Substitutions in a minibinder against a PadR family regulator

The starting design is a 65-residue helical minibinder set against a PadR family transcriptional regulator from Actinomycetes. All structures and outcomes here are computational predictions, and none has been tested experimentally.

Target sequence: MKFEHVLLALLALRPYSGYSLRKWLEAEGRFMRSRAHHSQIYRSLARMVTDGWVAYEVDPREGRPDAKVYRLTPQGREVLLEWVHSPYEPPSRFQDPDFMARFGFTAALDPRAAAELVRTELEYRRAQVARSRGRDRTMRFEDPIPEVDPVRAQAAFDRMHEYGMRAVDQWIEWLEDTLHRLEERDDAR

Starting design: MKSLEEVVDDFLDFVEELTPEEWAAIKASGDTLQALLEAFRARGGASEEDLEELKKVYDEFYVVD

Predicted complex (target, then binder):
Amino acid sequence: MKFEHVLLALLALRPYSGYSLRKWLEAEGRFMRSRAHHSQIYRSLARMVTDGWVAYEVDPREGRPDAKVYRLTPQGREVLLEWVHSPYEPPSRFQDPDFMARFGFTAALDPRAAAELVRTELEYRRAQVARSRGRDRTMRFEDPIPEVDPVRAQAAFDRMHEYGMRAVDQWIEWLEDTLHRLEERDDAR
Amino acid sequence: MKSLEEVVDDFLDFVEELTPEEWAAIKASGDTLQALLEAFRARGGASEEDLEELKKVYDEFYVVD
Repeated sequence: MKFEHVLLALLALRPYSGYSLRKWLEAEGRFMRSRAHHSQIYRSLARMVTDGWVAYEVDPREGRPDAKVYRLTPQGREVLLEWVHSPYEPPSRFQDPDFMARFGFTAALDPRAAAELVRTELEYRRAQVARSRGRDRTMRFEDPIPEVDPVRAQAAFDRMHEYGMRAVDQWIEWLEDTLHRLEERDDAR
Repeated sequence: MKSLEEVVDDFLDFVEELTPEEWAAIKASGDTLQALLEAFRARGGASEEDLEELKKVYDEFYVVD
């Protein structure tokens, strides 16, 4: 997922100034793929204007600098919808902020695409759990540095793995519920 | 000290929080962006190294005179 897709998706909902995009990403976007760097926002907007995906209008303001207010072009809309419908390949880590960004915007634009996204993620996580649950997680040590206590190290990694197993179970539960809700709404249409 | 990301945030807030009197003085200077940067730096907001990035962000988000 490119950062540009996040900006296109935000602009699909309403126009934004660069400042308001920054503020939205700082506050509401903190759960997305990565924290937006200011250079990423302005460089992406500049590139997308050059590529014809985004245009801006001047917002004349008294008592402060006139601002550029960005909006999607027809071409930018096509790029966004192509991304929304593109194949999703689940990453090895399931707590990927990119999934949540894609889910939120996809579900707002096309519930069938959102159901497909959720189903793909759910199937991948079920397969991942089936491969990993019950695996022997005993660590091997060979001339560890003196600071390593093998018993303590194994206990710490067991705690990390326990967290991961609980977290993915919770995630699967949420995915199942979400898929059910999306399919229920789609059936009603 | 402050990261470049934090400096840019502070700068954008500074620009958006200008009073009409402050903006009028900045416009009267004849070089609006330079005057904005000087005003922001006078408040302890940026180092010399930060100025190029601040100019780029301003040029993208706002209308340049």

The binder's first helix lies across target Y19, R22, H37 and H38, while its second meets the target loop around P65. Its fourth helix covers target Y42, and its C-terminal residues pair backbone to backbone with target D66 and K68. Each design below modifies the parent sequence, meaning the best one so far.

The first design makes E5T and V8Q in helix 1, where E5 hydrogen-bonds to target H37 and H38 and V8 rests against H38. It underperforms the parent sequence by a wide margin in silico. T5 touches both histidines without bonding to them, Q8 hydrogen-bonds to H38, and binder E53 and K56 leave target Y42. The new bond may not make up for these losses.

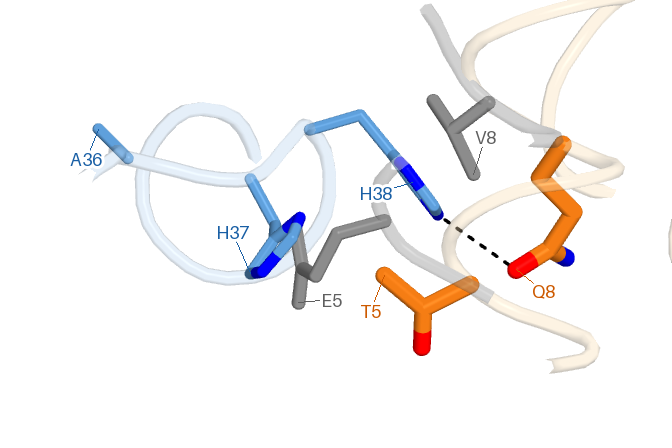
E5T and V8Q beside target H37 and H38, with old side chains in gray, new ones in orange and target residues in blue. Each close-up shows one of several predicted models, with close polar atoms joined by dashes; the text follows the consensus of the predictions, so the two can differ.

In helix 4, K56E and Y58E replace residues that touch target Y42 and P65, respectively. This design underperforms. E56 gains a hydrogen bond to Y42 and a salt bridge with target R43, but E58 makes no lasting contact. Losing an aromatic ring against proline may outweigh the added polar interactions.

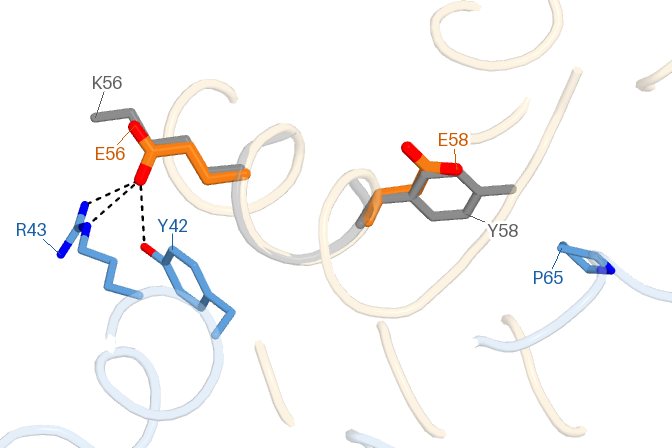
K56E and Y58E with target Y42, R43 and P65.

E5P replaces the glutamate bonded to the target histidines, and L12F enlarges a leucine that touches target Y19. The pair underperforms the parent sequence. F12 reaches target H38 as well as Y19, while P5 only rests against target H37. Proline cannot reproduce the glutamate's side-chain hydrogen bonds, a possible cost, although neither substitution is tested alone.

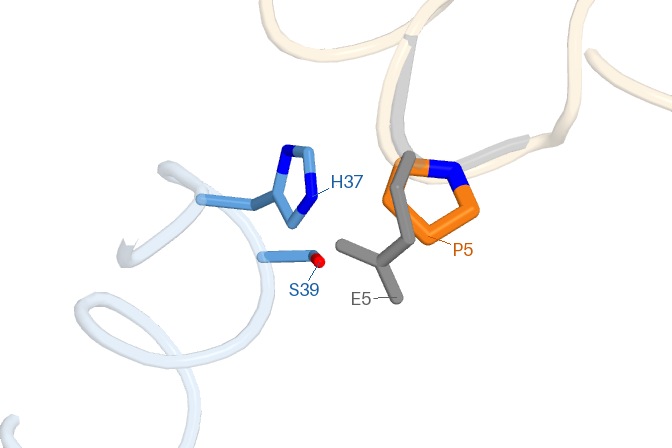
E5P near target H37 and S39, with the old binder superimposed on the new pose.

E16F changes a helix 1 glutamate that lies against target Y19 and forms salt bridges with target R61 and R64. In silico, it underperforms. The phenylalanine keeps the Y19 contact and a backbone hydrogen bond to R64, but the salt bridges disappear, suggesting that this arginine-bearing loop prefers an acidic partner.

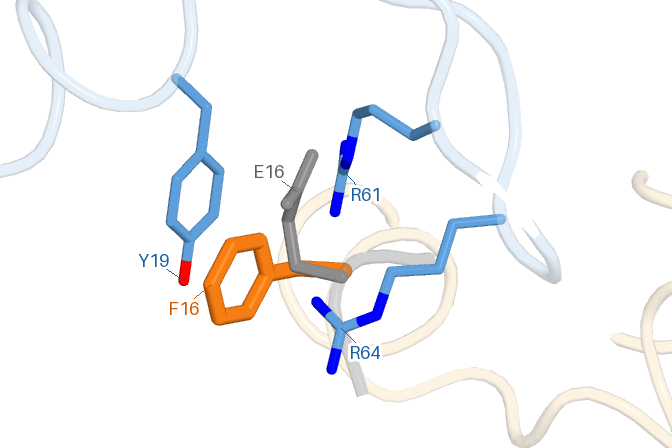
E16F with target Y19, R61 and R64.

E60V alters a helix 4 residue that touches target Y42, L45 and A46 and hydrogen-bonds to target K68 and Y70. The design outperforms the parent sequence and takes its place. V60 retains the Y42 and L45 contacts and a backbone bond to Y70, while binder D13, E53 and D59 gain salt bridges with target R22, R43 and K68, respectively. This largely nonpolar patch probably accommodates valine more readily than a carboxylate, which is costly to remove from water.

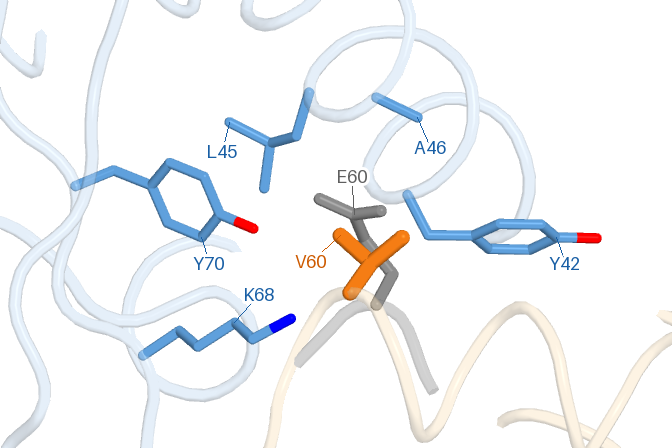
E60V among target Y42, L45, A46, K68 and Y70.

The next design combines E5L and Y62E. In the parent sequence, E5 now touches target H37 and hydrogen-bonds to target S39, and Y62 in the binder's tail lies against target P65 and A67. The combination underperforms severely. No reliable binding arrangement is predicted, so contacts cannot explain the result.

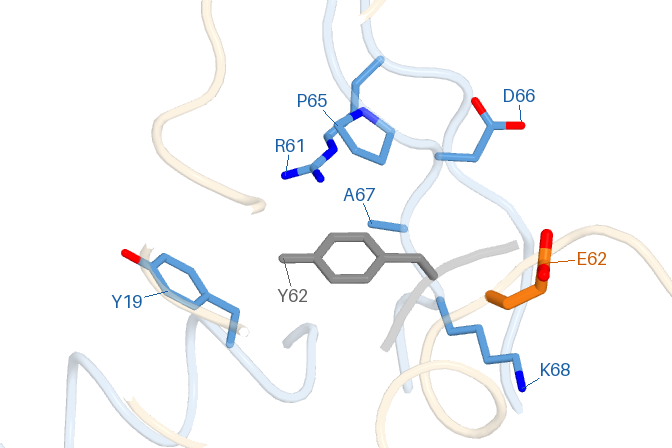
Y62E with target residues including P65, D66, A67 and K68.

L12I and F61Y come together, changing the leucine beside target Y19 and a helix 4 phenylalanine nestled among target G18, Y19, I41 and Y42. This design outperforms in silico, and both substitutions join E60V in the parent sequence. I12 touches target H38 as well as Y19. Y61 hydrogen-bonds to H38 and keeps its backbone pairing with target K68, while binder D9 gains hydrogen bonds to target H37 and the H38 backbone. Closer engagement of the histidines plausibly helps, but the credit cannot be divided between the substitutions.

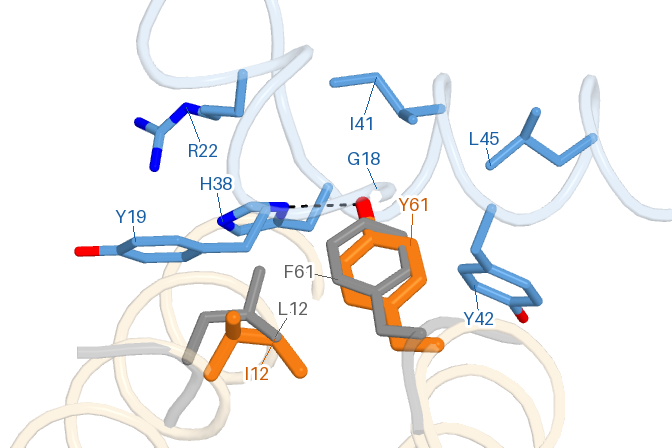
L12I and F61Y with target residues including G18, Y19, H38, I41 and Y42.

V8R puts a long, charged side chain where valine touches target H38. It underperforms the parent sequence. R8 reaches target Y42 and hydrogen-bonds to the target S39 backbone, but sits close to target R43, and binder D9 loses hold of target H37. Repulsion between the arginines may contribute.

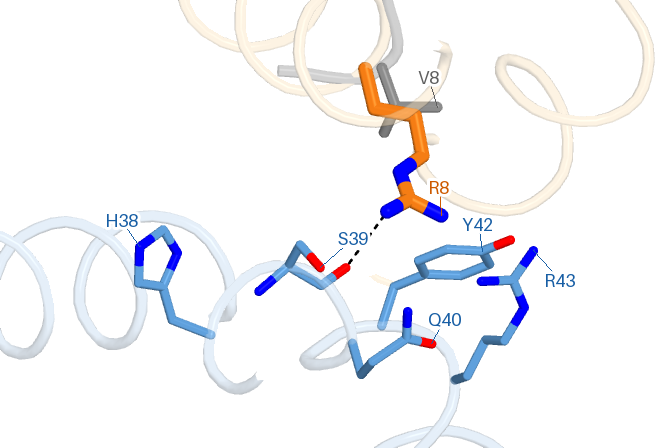
V8R with target H38, S39, Y42 and R43.

V60I slightly enlarges the valine against target Y42 and L45. Performance in silico is essentially unchanged, and V60 stays. I60 additionally touches target A46 and Y70, so the patch appears to have room for more hydrocarbon without rewarding it.

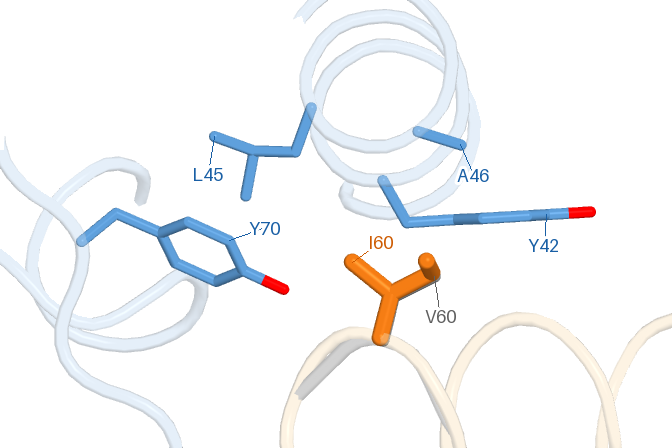
V60I beside target Y42, L45, A46 and Y70.

I12E adds a charge where isoleucine meets target Y19 and H38, and E53K reverses the charge of a residue that hydrogen-bonds to target Y42 and pairs with target R43. Together they underperform markedly. E12 forms a salt bridge with target R22 but leaves H38, while K53 loses Y42 and places a positive charge near R43. Both repulsion and lost nonpolar packing are plausible causes.

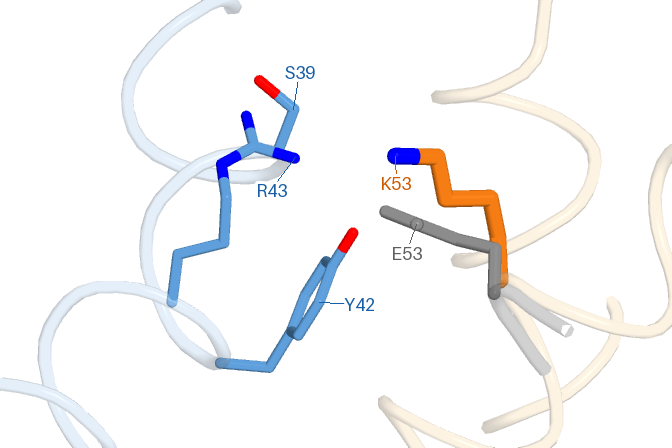
E53K near target S39, Y42 and R43.

V15Y and Y58V both concern target P65, which V15 rests against and Y58 now only grazes. The design falls far short of the parent sequence. Y15 still touches P65, V58 has no persistent partner, and binder Y62 loses its P65 contact. Redistributing bulk may disturb the fit around this target loop.

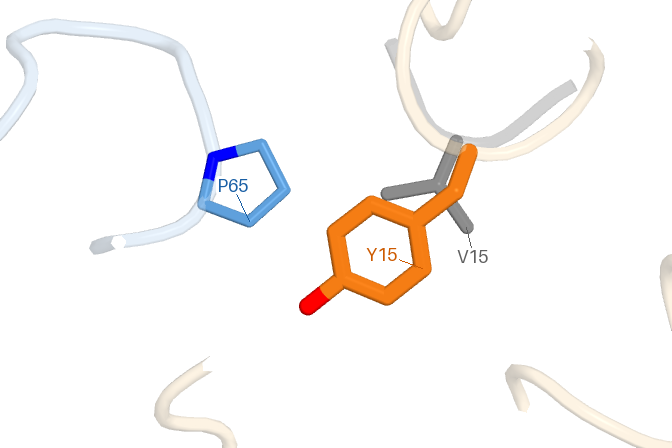
V15Y beside target P65.

D9S and W23H shrink two side chains. D9 forms a salt bridge with target R22 and hydrogen-bonds to target H37 and H38, while W23 in helix 2 covers target G63, R64 and P65. This pair underperforms heavily in silico. S9 trades the salt bridge for a hydrogen bond and no longer bonds to the histidines, and binder I12 and Y61 lose H38. Since H23 keeps the tryptophan's partners, the contacts point toward D9S, though the smaller ring could also matter.

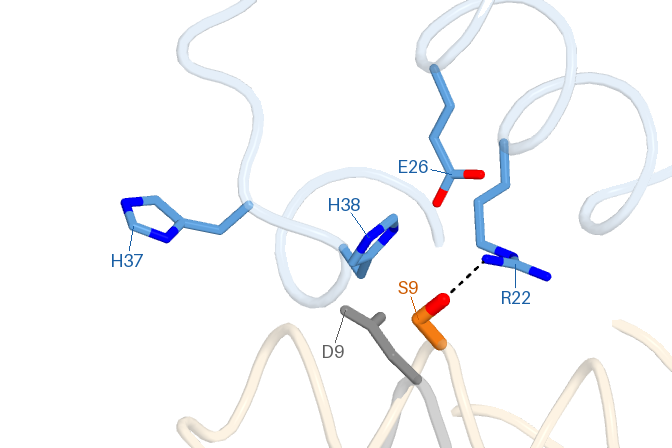
D9S with target R22, E26, H37 and H38.

V57F introduces a ring where a helix 4 valine touches target Y42. The design underperforms by a large margin. F57 contacts both Y42 and target H38, but binder K56 loses its packing against Y42, as does binder D9 against target R22. The ring may crowd a site better suited to valine.

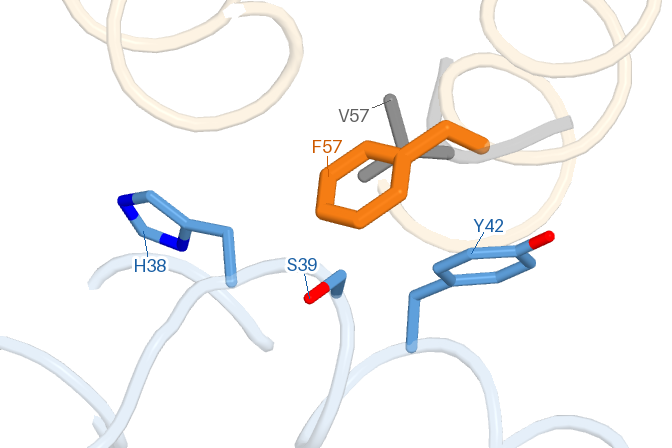
V57F near target H38, S39 and Y42.

I12F and K56A replace the isoleucine against target Y19 and H38 and the lysine against target Y42. The result greatly underperforms the parent sequence. A56 still touches Y42, but F12 contacts only Y19, and binder D9 loses target H37. Phenylalanine may fit helix 1's contact surface poorly, although it reaches H38 in the earlier L12F design and is never tested alone.

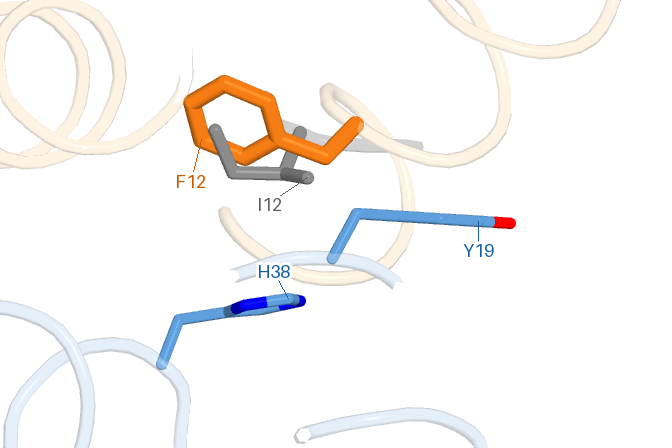
I12F beside target Y19 and H38.

V63I extends a tail residue that touches target V58 and pairs with the target D66 backbone. It performs on a par with the parent sequence and is not carried forward. I63 keeps these interactions and also touches target K68. The backbone pairing, available to either residue, may matter more than side-chain size.

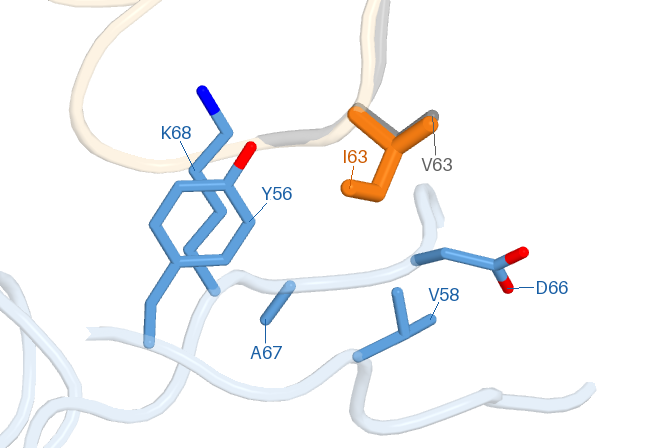
V63I with target residues including V58, D66 and K68.

The best design overall carries L12I, E60V and F61Y. It far outperforms the starting design in silico, and its interface is predicted with confidence.

Final design: MKSLEEVVDDFIDFVEELTPEEWAAIKASGDTLQALLEAFRARGGASEEDLEELKKVYDVYYVVD

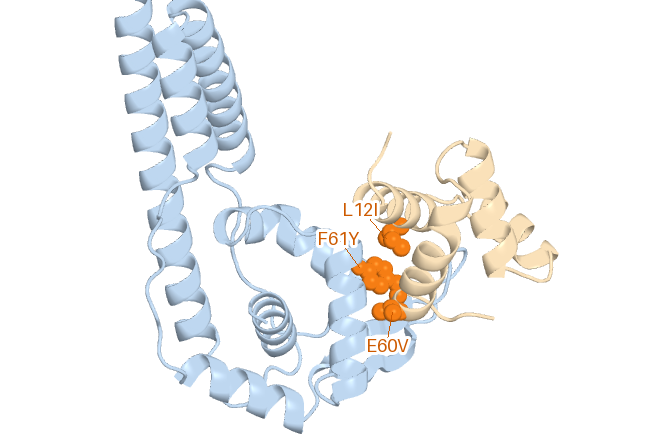
The final complex, with the target in pale blue, the binder in pale orange and the L12I, E60V and F61Y side chains as orange spheres.

For this target, the predictions favor compact nonpolar side chains around target Y42 and L45: valine at binder position 57, and valine or isoleucine rather than glutamate at 60. Around target H38, they favor binder V8 and the combination of I12 with the hydrogen-bonding ring of Y61. Acidic residues suit the target's arginines, with binder D9 facing R22, E16 facing R61 and R64, and E53 facing R43. Binder V15, W23 and Y62 supply nonpolar surface against target P65, while binder positions 61 and 63 pair with the target backbone, the latter accepting valine or isoleucine.

The predictions disfavor positive charge at binder position 8 near target R43, and phenylalanine at binder positions 16 and 57. Designs that replace binder E5, D9, E53 or Y58 also underperform, though that evidence comes only from paired substitutions.